Substitutions in a minibinder against a DUF6314 domain-containing protein

The target, a DUF6314 domain-containing protein from Rhodospirillales: MKELSKASAFPVYNLLSYLQGNWALTRKVSDLRLNIPGFLRGTIEITRQPEKGGRHVLAYREEGELQFGEYKEKVFRHYQFYFPVAHSALVLFSDGKIFHKLDLRTGFFKVEHLCKEDLYRGSFCVESSNAWLSEWKVSGPSKKLILENHCQRLK

The starting binder, 88 residues long: MFEKIKEVVRKYLKEEYGLDALRIEAYPLPDGKSVLVVAKAKSEENGVIYLRLFKFRIFGEDDFELEAESVIPEDGPNPNSPFSVEED

In silico complex, binder last:
């Protein structure tokens, strides 16, 4: 498993413009309690939304098929990105609560989010103008997961 | 196939987690001796849908042992989960 690092990062100064668009998503899920891998292939659509408080908002809509061995399940994920400034965002859950911040001016960013007893540790690395990576390490009483995501711009 | 294991899992989900199974599927693993059971189950308490995973070692049709269990991050109406699935 390769840890994301700042040394391989591609800086992004206009985060809104970078994110907007359509992306091919692949995700490897490492379930460390069962020692089995999962895999997801799907898409991300990031689109402009009406402004809130005079600031830009993007909608993040992910969908794909999760696979563990022969098991397959359609999955989805929705967020909003609220931009108080052009170079950084607040990533919000669908109910408007804050998930984490995102600032890719150095091309790399680390975040944490505590959901009840589950700790989500994320890192983001921009690989190029058309590709970015992220990793989530999730740990809690019933969870120990590593999610590795690769996003490739479609067009 | 694997009906006894699925019945054990359904009862376990209800008794241990208060979850009503919507769908339970079982798949042999490549090692030839284990089975992955995946349960899509809804919480009685808050309606959240979970994917609960179980790994069983199989010694015979009525002779199996739960080795480990896991859960995929919450789905459905949990706004703080970074991962969601839909109800069937």

The site lies largely on the target's strands. The binder's four strands cover a hydrophobic patch formed by target Leu34, Ile36, Phe68 and Tyr71, with polar links to target Asp31, Arg33 and Glu73. A long loop near the binder's C-terminus runs past target Val75, Phe76 and Arg77 and reaches Phe93 and Tyr120. All structures and binding effects described here are computed, and none is measured. Each round modifies the best design so far and is compared with it.

1. Q: What does V71L + S84G do to the starting design? A: Predicted binding is about the same, and the pair is not kept. On the binder's fourth strand, Val71 lies against target Ser142 and Lys143, whereas leucine touches only Lys143. In the long loop, Gly84 gives up serine's packing against target Phe76 but keeps the backbone hydrogen bond to it, which needs no side chain.

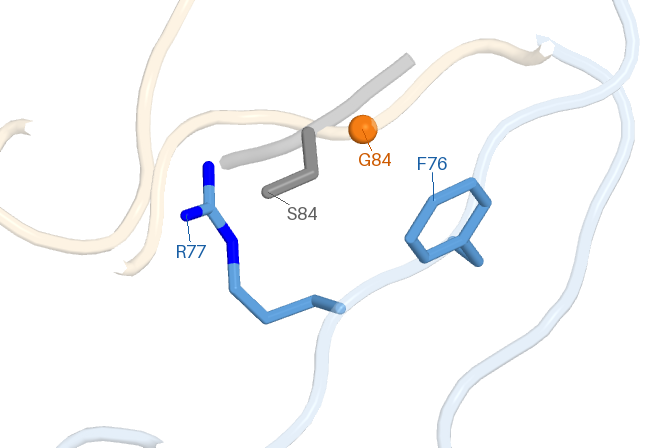
S84G beside target Phe76 and Arg77, with the old side chain in gray, the new one in orange and target residues in blue. Only one of the repeated predictions is pictured each time, with dashes for its possible hydrogen bonds; a bond that most other predictions lack is treated as absent in the text.

2. Q: How does A68L + P79V fare? A: It is inferior by the score and is dropped. Binder Ala68, on the fourth strand, only grazes target Arg33 and Leu34, and the longer leucine settles against Leu34. In the loop, Val79 loses proline's faint contact with target Phe93, and binder Phe83 leaves target Val75. Removing a rigid proline may loosen the loop, though either substitution could be responsible.

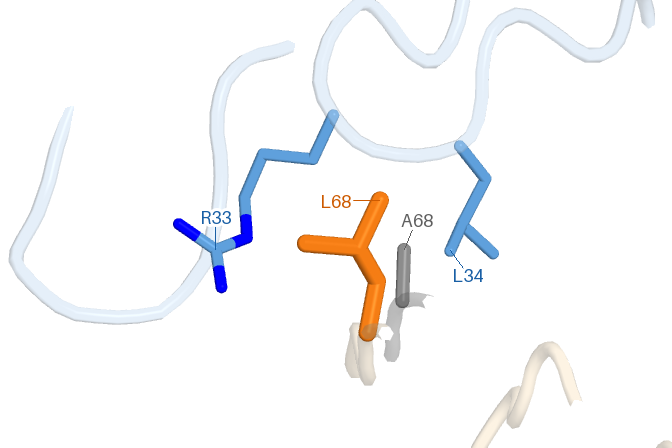
A68L with target Arg33 and Leu34.

3. Q: What follows from Y27I + L53Y? A: The pair is expected to hurt badly and is discarded. Binder Tyr27, on the first strand, rests against target Glu70 and Tyr71, while Leu53, on the third, meets target Leu34 and Phe68. The variant cannot be placed on the target with confidence, so its contacts are unknown. A larger, hydroxyl-bearing ring may fit leucine's hydrophobic spot poorly, but the two effects are not separated.

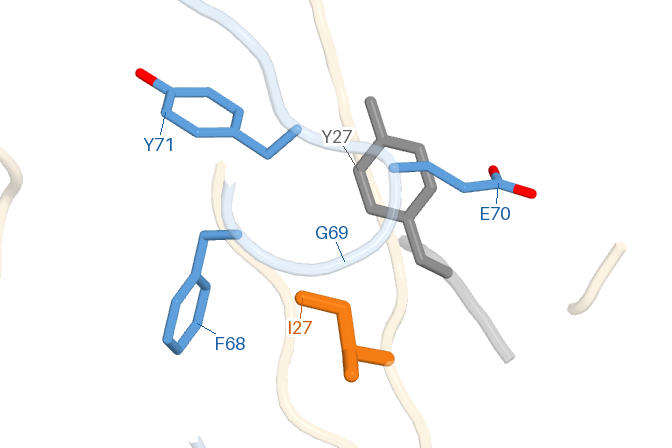
Y27I with target Phe68, Gly69, Glu70 and Tyr71.

4. Q: What is the effect of Y27A? A: This variant is predicted to bind more tightly and becomes the best design so far. Alanine still touches target Glu70 but no longer reaches Tyr71. Meanwhile, binder Lys55 gains a hydrogen bond to the backbone of target Leu34. The tyrosine ring is apparently dispensable, and the gain may come from a small adjustment in how the binder sits.

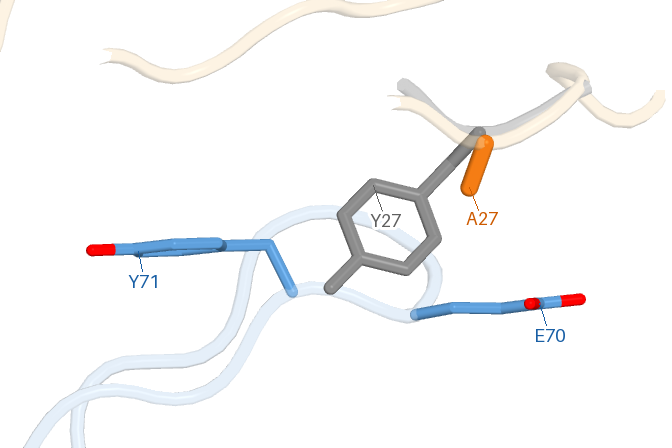
Y27A with target Glu70 and Tyr71.

5. Q: With Ala27 in place, what does E25K + S84G do? A: The score is essentially level, so neither substitution is retained. On the first strand, Lys25 lies against target Tyr71 as glutamate does, and adds a hydrogen bond to the backbone of target Lys72. Gly84 again keeps only its backbone bond to target Phe76. Elsewhere, binder Glu74 gains a salt bridge with target Lys143, binder Phe83 trades target Leu66 and Val75 for Leu147, and binder Val85 leaves target Glu73. These gains and losses may cancel.

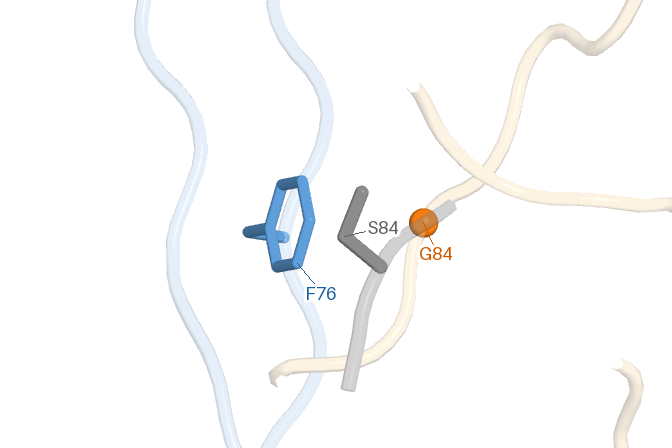
S84G with target Phe76.

6. Q: How does V71L + S84G behave on the Ala27 design? A: It is expected neither to help nor to hurt, and is set aside. Binder Val71 here touches only target Lys143, while leucine adds packing and a backbone hydrogen bond with target Ser142. In the loop, Gly84 loses both the bond and the packing with target Phe76, and binder Phe83 slips off target Leu66 and Val75. A closer strand contact seems to be offset by a looser loop.

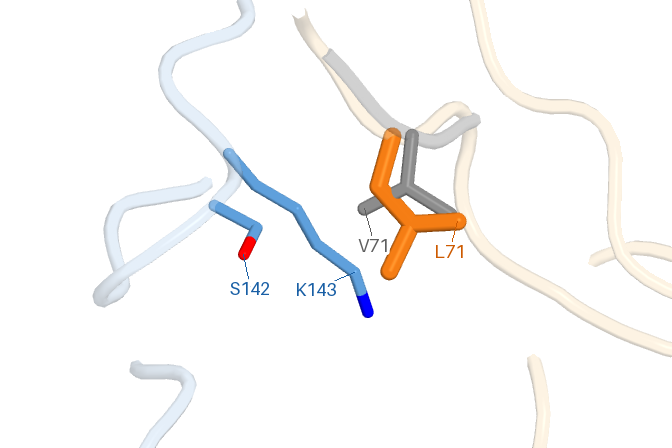
V71L with target Ser142 and Lys143.

7. Q: What comes of K55A + F83T? A: The variant is predicted to bind more weakly and is not adopted. On the third strand, Ala55 cannot make lysine's hydrogen bond to the backbone of target Leu34. In the loop, the small, polar Thr83 finds no lasting contact, whereas phenylalanine lies against target Leu66 and Val75. Either loss could explain the result, and new contacts from binder Leu51 to target Glu73 and binder Glu74 to target Tyr120 apparently fail to compensate.

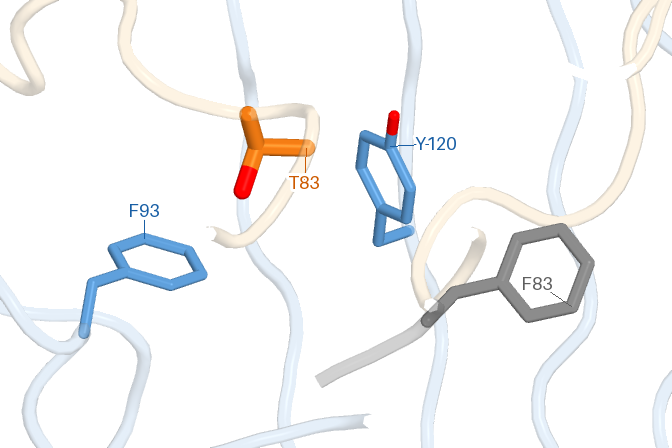
F83T with target Phe93 and Tyr120, the old binder overlaid on the new pose.

8. Q: What does V71L do alone? A: It is expected to hurt, and valine stays. Both side chains rest against target Lys143, so the contacts do not explain the decline. Valine generally suits a strand better than leucine does, but any such cost would have to depend on context, since the same substitution is tolerated alongside S84G.

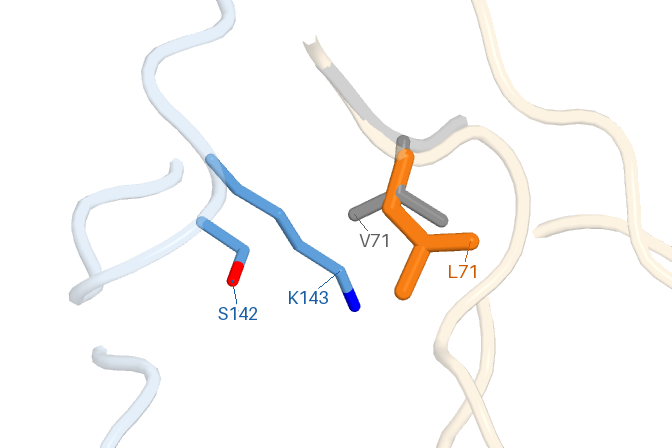
V71L next to target Ser142 and Lys143.

9. Q: How does E69N + S70M compare? A: By the score it is inferior, and it is left behind. On the fourth strand, the backbone of binder Glu69 hydrogen-bonds to target Arg33, and Ser70 bonds to target Asp31. Both links vanish. Asn69 merely brushes Asp31, while Met70 reaches target Val29, Asp31, Phe68 and Leu145. Other contacts shift too, with binder Val71 leaving target Lys143 and binder Phe83 leaving target Leu66. The added hydrophobic packing seems a poor exchange for hydrogen bonds to this charged stretch of the target.

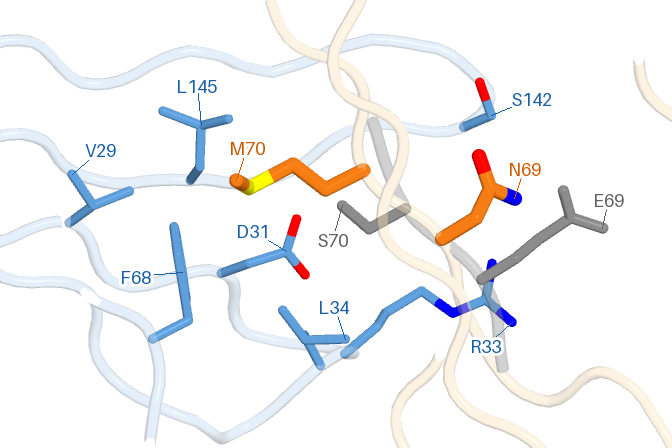
E69N + S70M with target Val29, Asp31, Arg33, Leu34, Phe68, Ser142 and Leu145.

10. Q: What happens with L51Y? A: The variant is predicted to bind far more weakly and is rejected. Binder Leu51, on the third strand, makes only light contact with target Leu66, Tyr71 and Glu73. With tyrosine there, no reliable binding arrangement emerges. The likely reason is too little room for a rigid ring, a reminder that light contact need not mean free space.

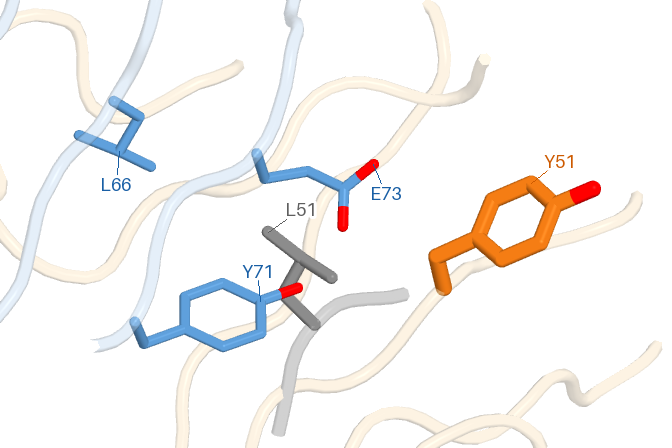
L51Y with target Leu66, Tyr71 and Glu73, the variant overlaid on the earlier design's pose.

11. Q: Where does F83I + V85K lead? A: It is far inferior by the score and goes no further. In the binder's loop, Phe83 contacts target Leu66 and Val75, and Val85 contacts target Glu73. Neither replacement holds a contact, although lysine could in principle pair with that glutamate. The binder shifts position, and its Ser84 loses both packing and backbone bonding with target Phe76. Taken with round 7, this suggests that position 83 needs a large ring, though neither round changes it alone.

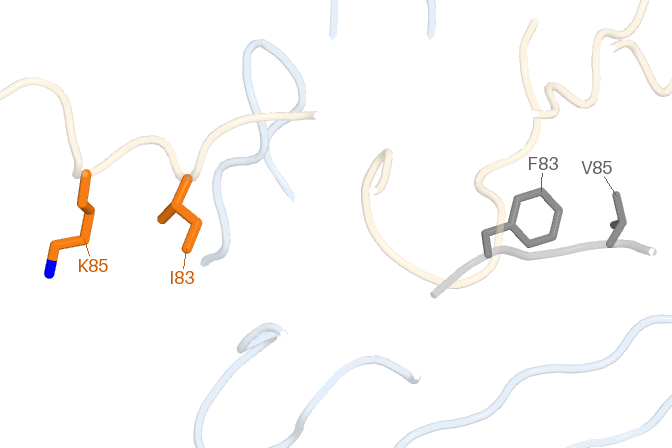
F83I + V85K, with the old binder overlaid on the new pose and no target residue near enough to draw.

12. Q: What does P73A + N80D change? A: The pair is expected to help, and it gives the new best design so far. On the fourth strand, Ala73 gives up proline's contacts with target Lys143 and Leu145. In the loop, Asn80 only skims target Asp95, whereas Asp80 lies against target Cys115 and forms a salt bridge with Lys143, despite the like charge of target Asp118 nearby. Binder Val71 also gains a backbone bond with target Ser142, and binder Lys55 and Ala68 take over from Ser70 in packing against target Leu34. The salt bridge is a plausible cause, but removing proline may also let the chain settle.

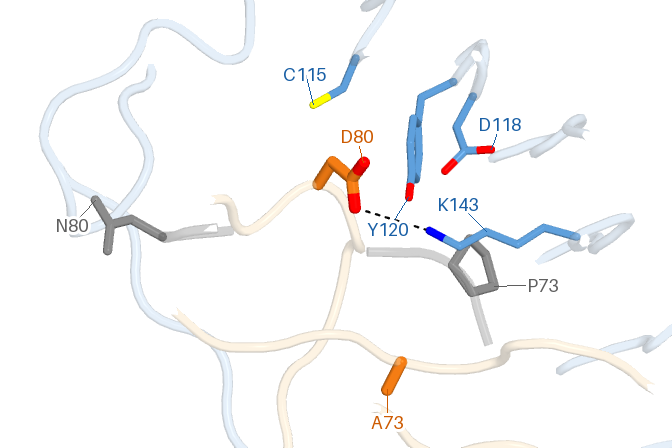
P73A + N80D with target Cys115, Asp118, Tyr120 and Lys143, the old binder overlaid on the new pose.

13. Q: On that design, what does V71L + N78S do? A: The variant is predicted to bind much more tightly, and both substitutions are carried forward. Leu71 keeps valine's backbone bond with target Ser142 and its contact with Lys143, but no longer packs against Ser142. In the loop, Asn78 makes only glancing contact with target Lys97, Cys115 and Lys116. The shorter serine nestles against target Phe93 and hydrogen-bonds to Asp95, while binder Asp80 gains a hydrogen bond to target Tyr120. Since V71L is unfavorable alone in round 8, a better-seated loop is the likelier explanation, although N78S is not tested separately.

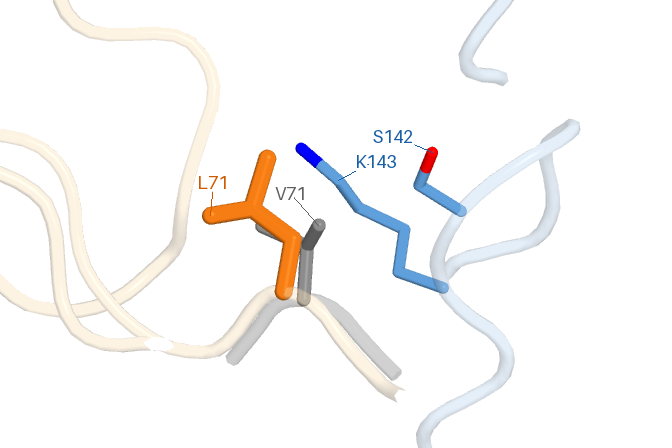
V71L against target Ser142 and Lys143.

14. Q: What is the result of L29Y + E86F? A: Predicted binding is weaker, and the pair is not kept. In the loop after the first strand, Tyr29 preserves leucine's contact with target Ile36 and hydrogen-bonds to the backbone of target Leu34, a link that binder Lys55 loses. Near the C-terminus, Phe86 meets target Glu73 in place of glutamate's partner, target Phe76. Binder Arg23 and Leu53 gain contacts, but binder Ile72 leaves target Leu145 and binder Pro77 loses its backbone bond with target Ser94. The two rings may disturb the fit well beyond their own positions.

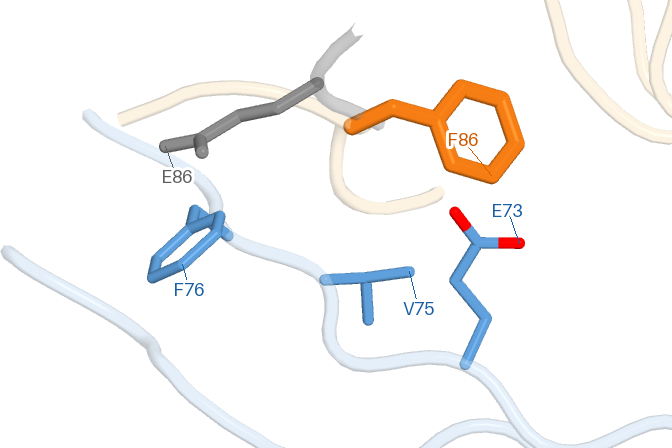
E86F with target Glu73, Val75 and Phe76.

15. Q: How does A27F + D75N turn out? A: It is about even by the score, so the best design so far stands. Binder Ala27 now hardly reaches target Glu70, while phenylalanine lies against both Glu70 and Tyr71. However, binder Glu25 loses target Tyr71 and binder Ile72 loses target Leu145. Position 75, on the fourth strand, has no stable target contact with either side chain. A ring at 27 thus seems tolerated here, without a net benefit.

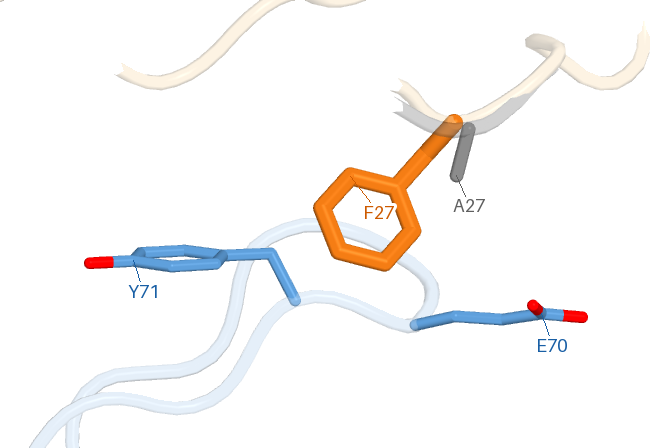
A27F with target Glu70 and Tyr71.

The best design overall comes from round 13. It carries Y27A + V71L + P73A + N78S + N80D, has a confidently modelled interface, and is predicted to bind far more tightly than the starting design.

Its sequence: MFEKIKEVVRKYLKEEYGLDALRIEAAPLPDGKSVLVVAKAKSEENGVIYLRLFKFRIFGEDDFELEAESLIAEDGPSPDSPFSVEED

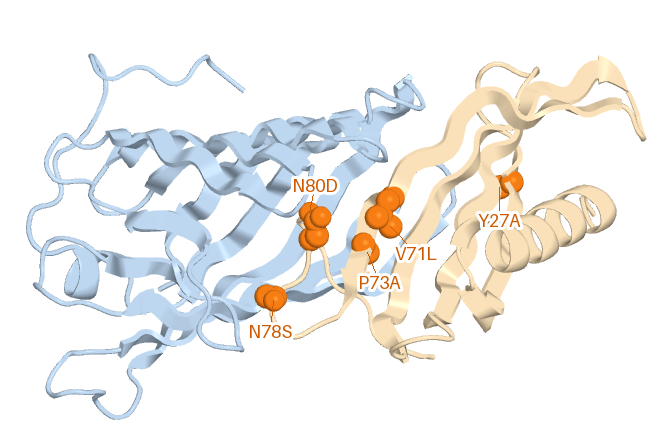
The whole final complex, with the target in pale blue, the binder in pale orange and the side chains that differ from the start as orange spheres.

What does this target want from a binder? On the strands, the predictions favor moderately sized aliphatic side chains: binder Leu36 against target Ile36, Val38 and Leu51 against target Tyr71, and Leu53 and Ile72 against target Phe68. Polar links surround them. Binder Arg23 and Lys40 pair with target Glu73, Lys55 bonds to the backbone of target Leu34, and the small Ser70 bonds to target Asp31. The binder's backbone at 69 and 71 engages target Arg33 and Ser142. Alanine suffices at binder position 27, and the preference at 71 depends on context.

In the long loop, the predictions favor a small hydrogen-bonding residue at 78 for target Asp95, an acid at 80 for target Lys143 and Tyr120, and a large ring at 83. In the final model, binder Phe83 sits among target Arg27, Val29, Leu40, Leu66, Val75 and Leu147, while the neighboring Ser84 bonds to the backbone of target Phe76.

The clearest thing the predictions disfavor is tyrosine at binder position 51. On evidence from paired substitutions only, they also argue against tyrosine at 53, a long hydrophobic side chain at 70, loss of Pro79, new rings at 29 and 86, and smaller replacements for Phe83.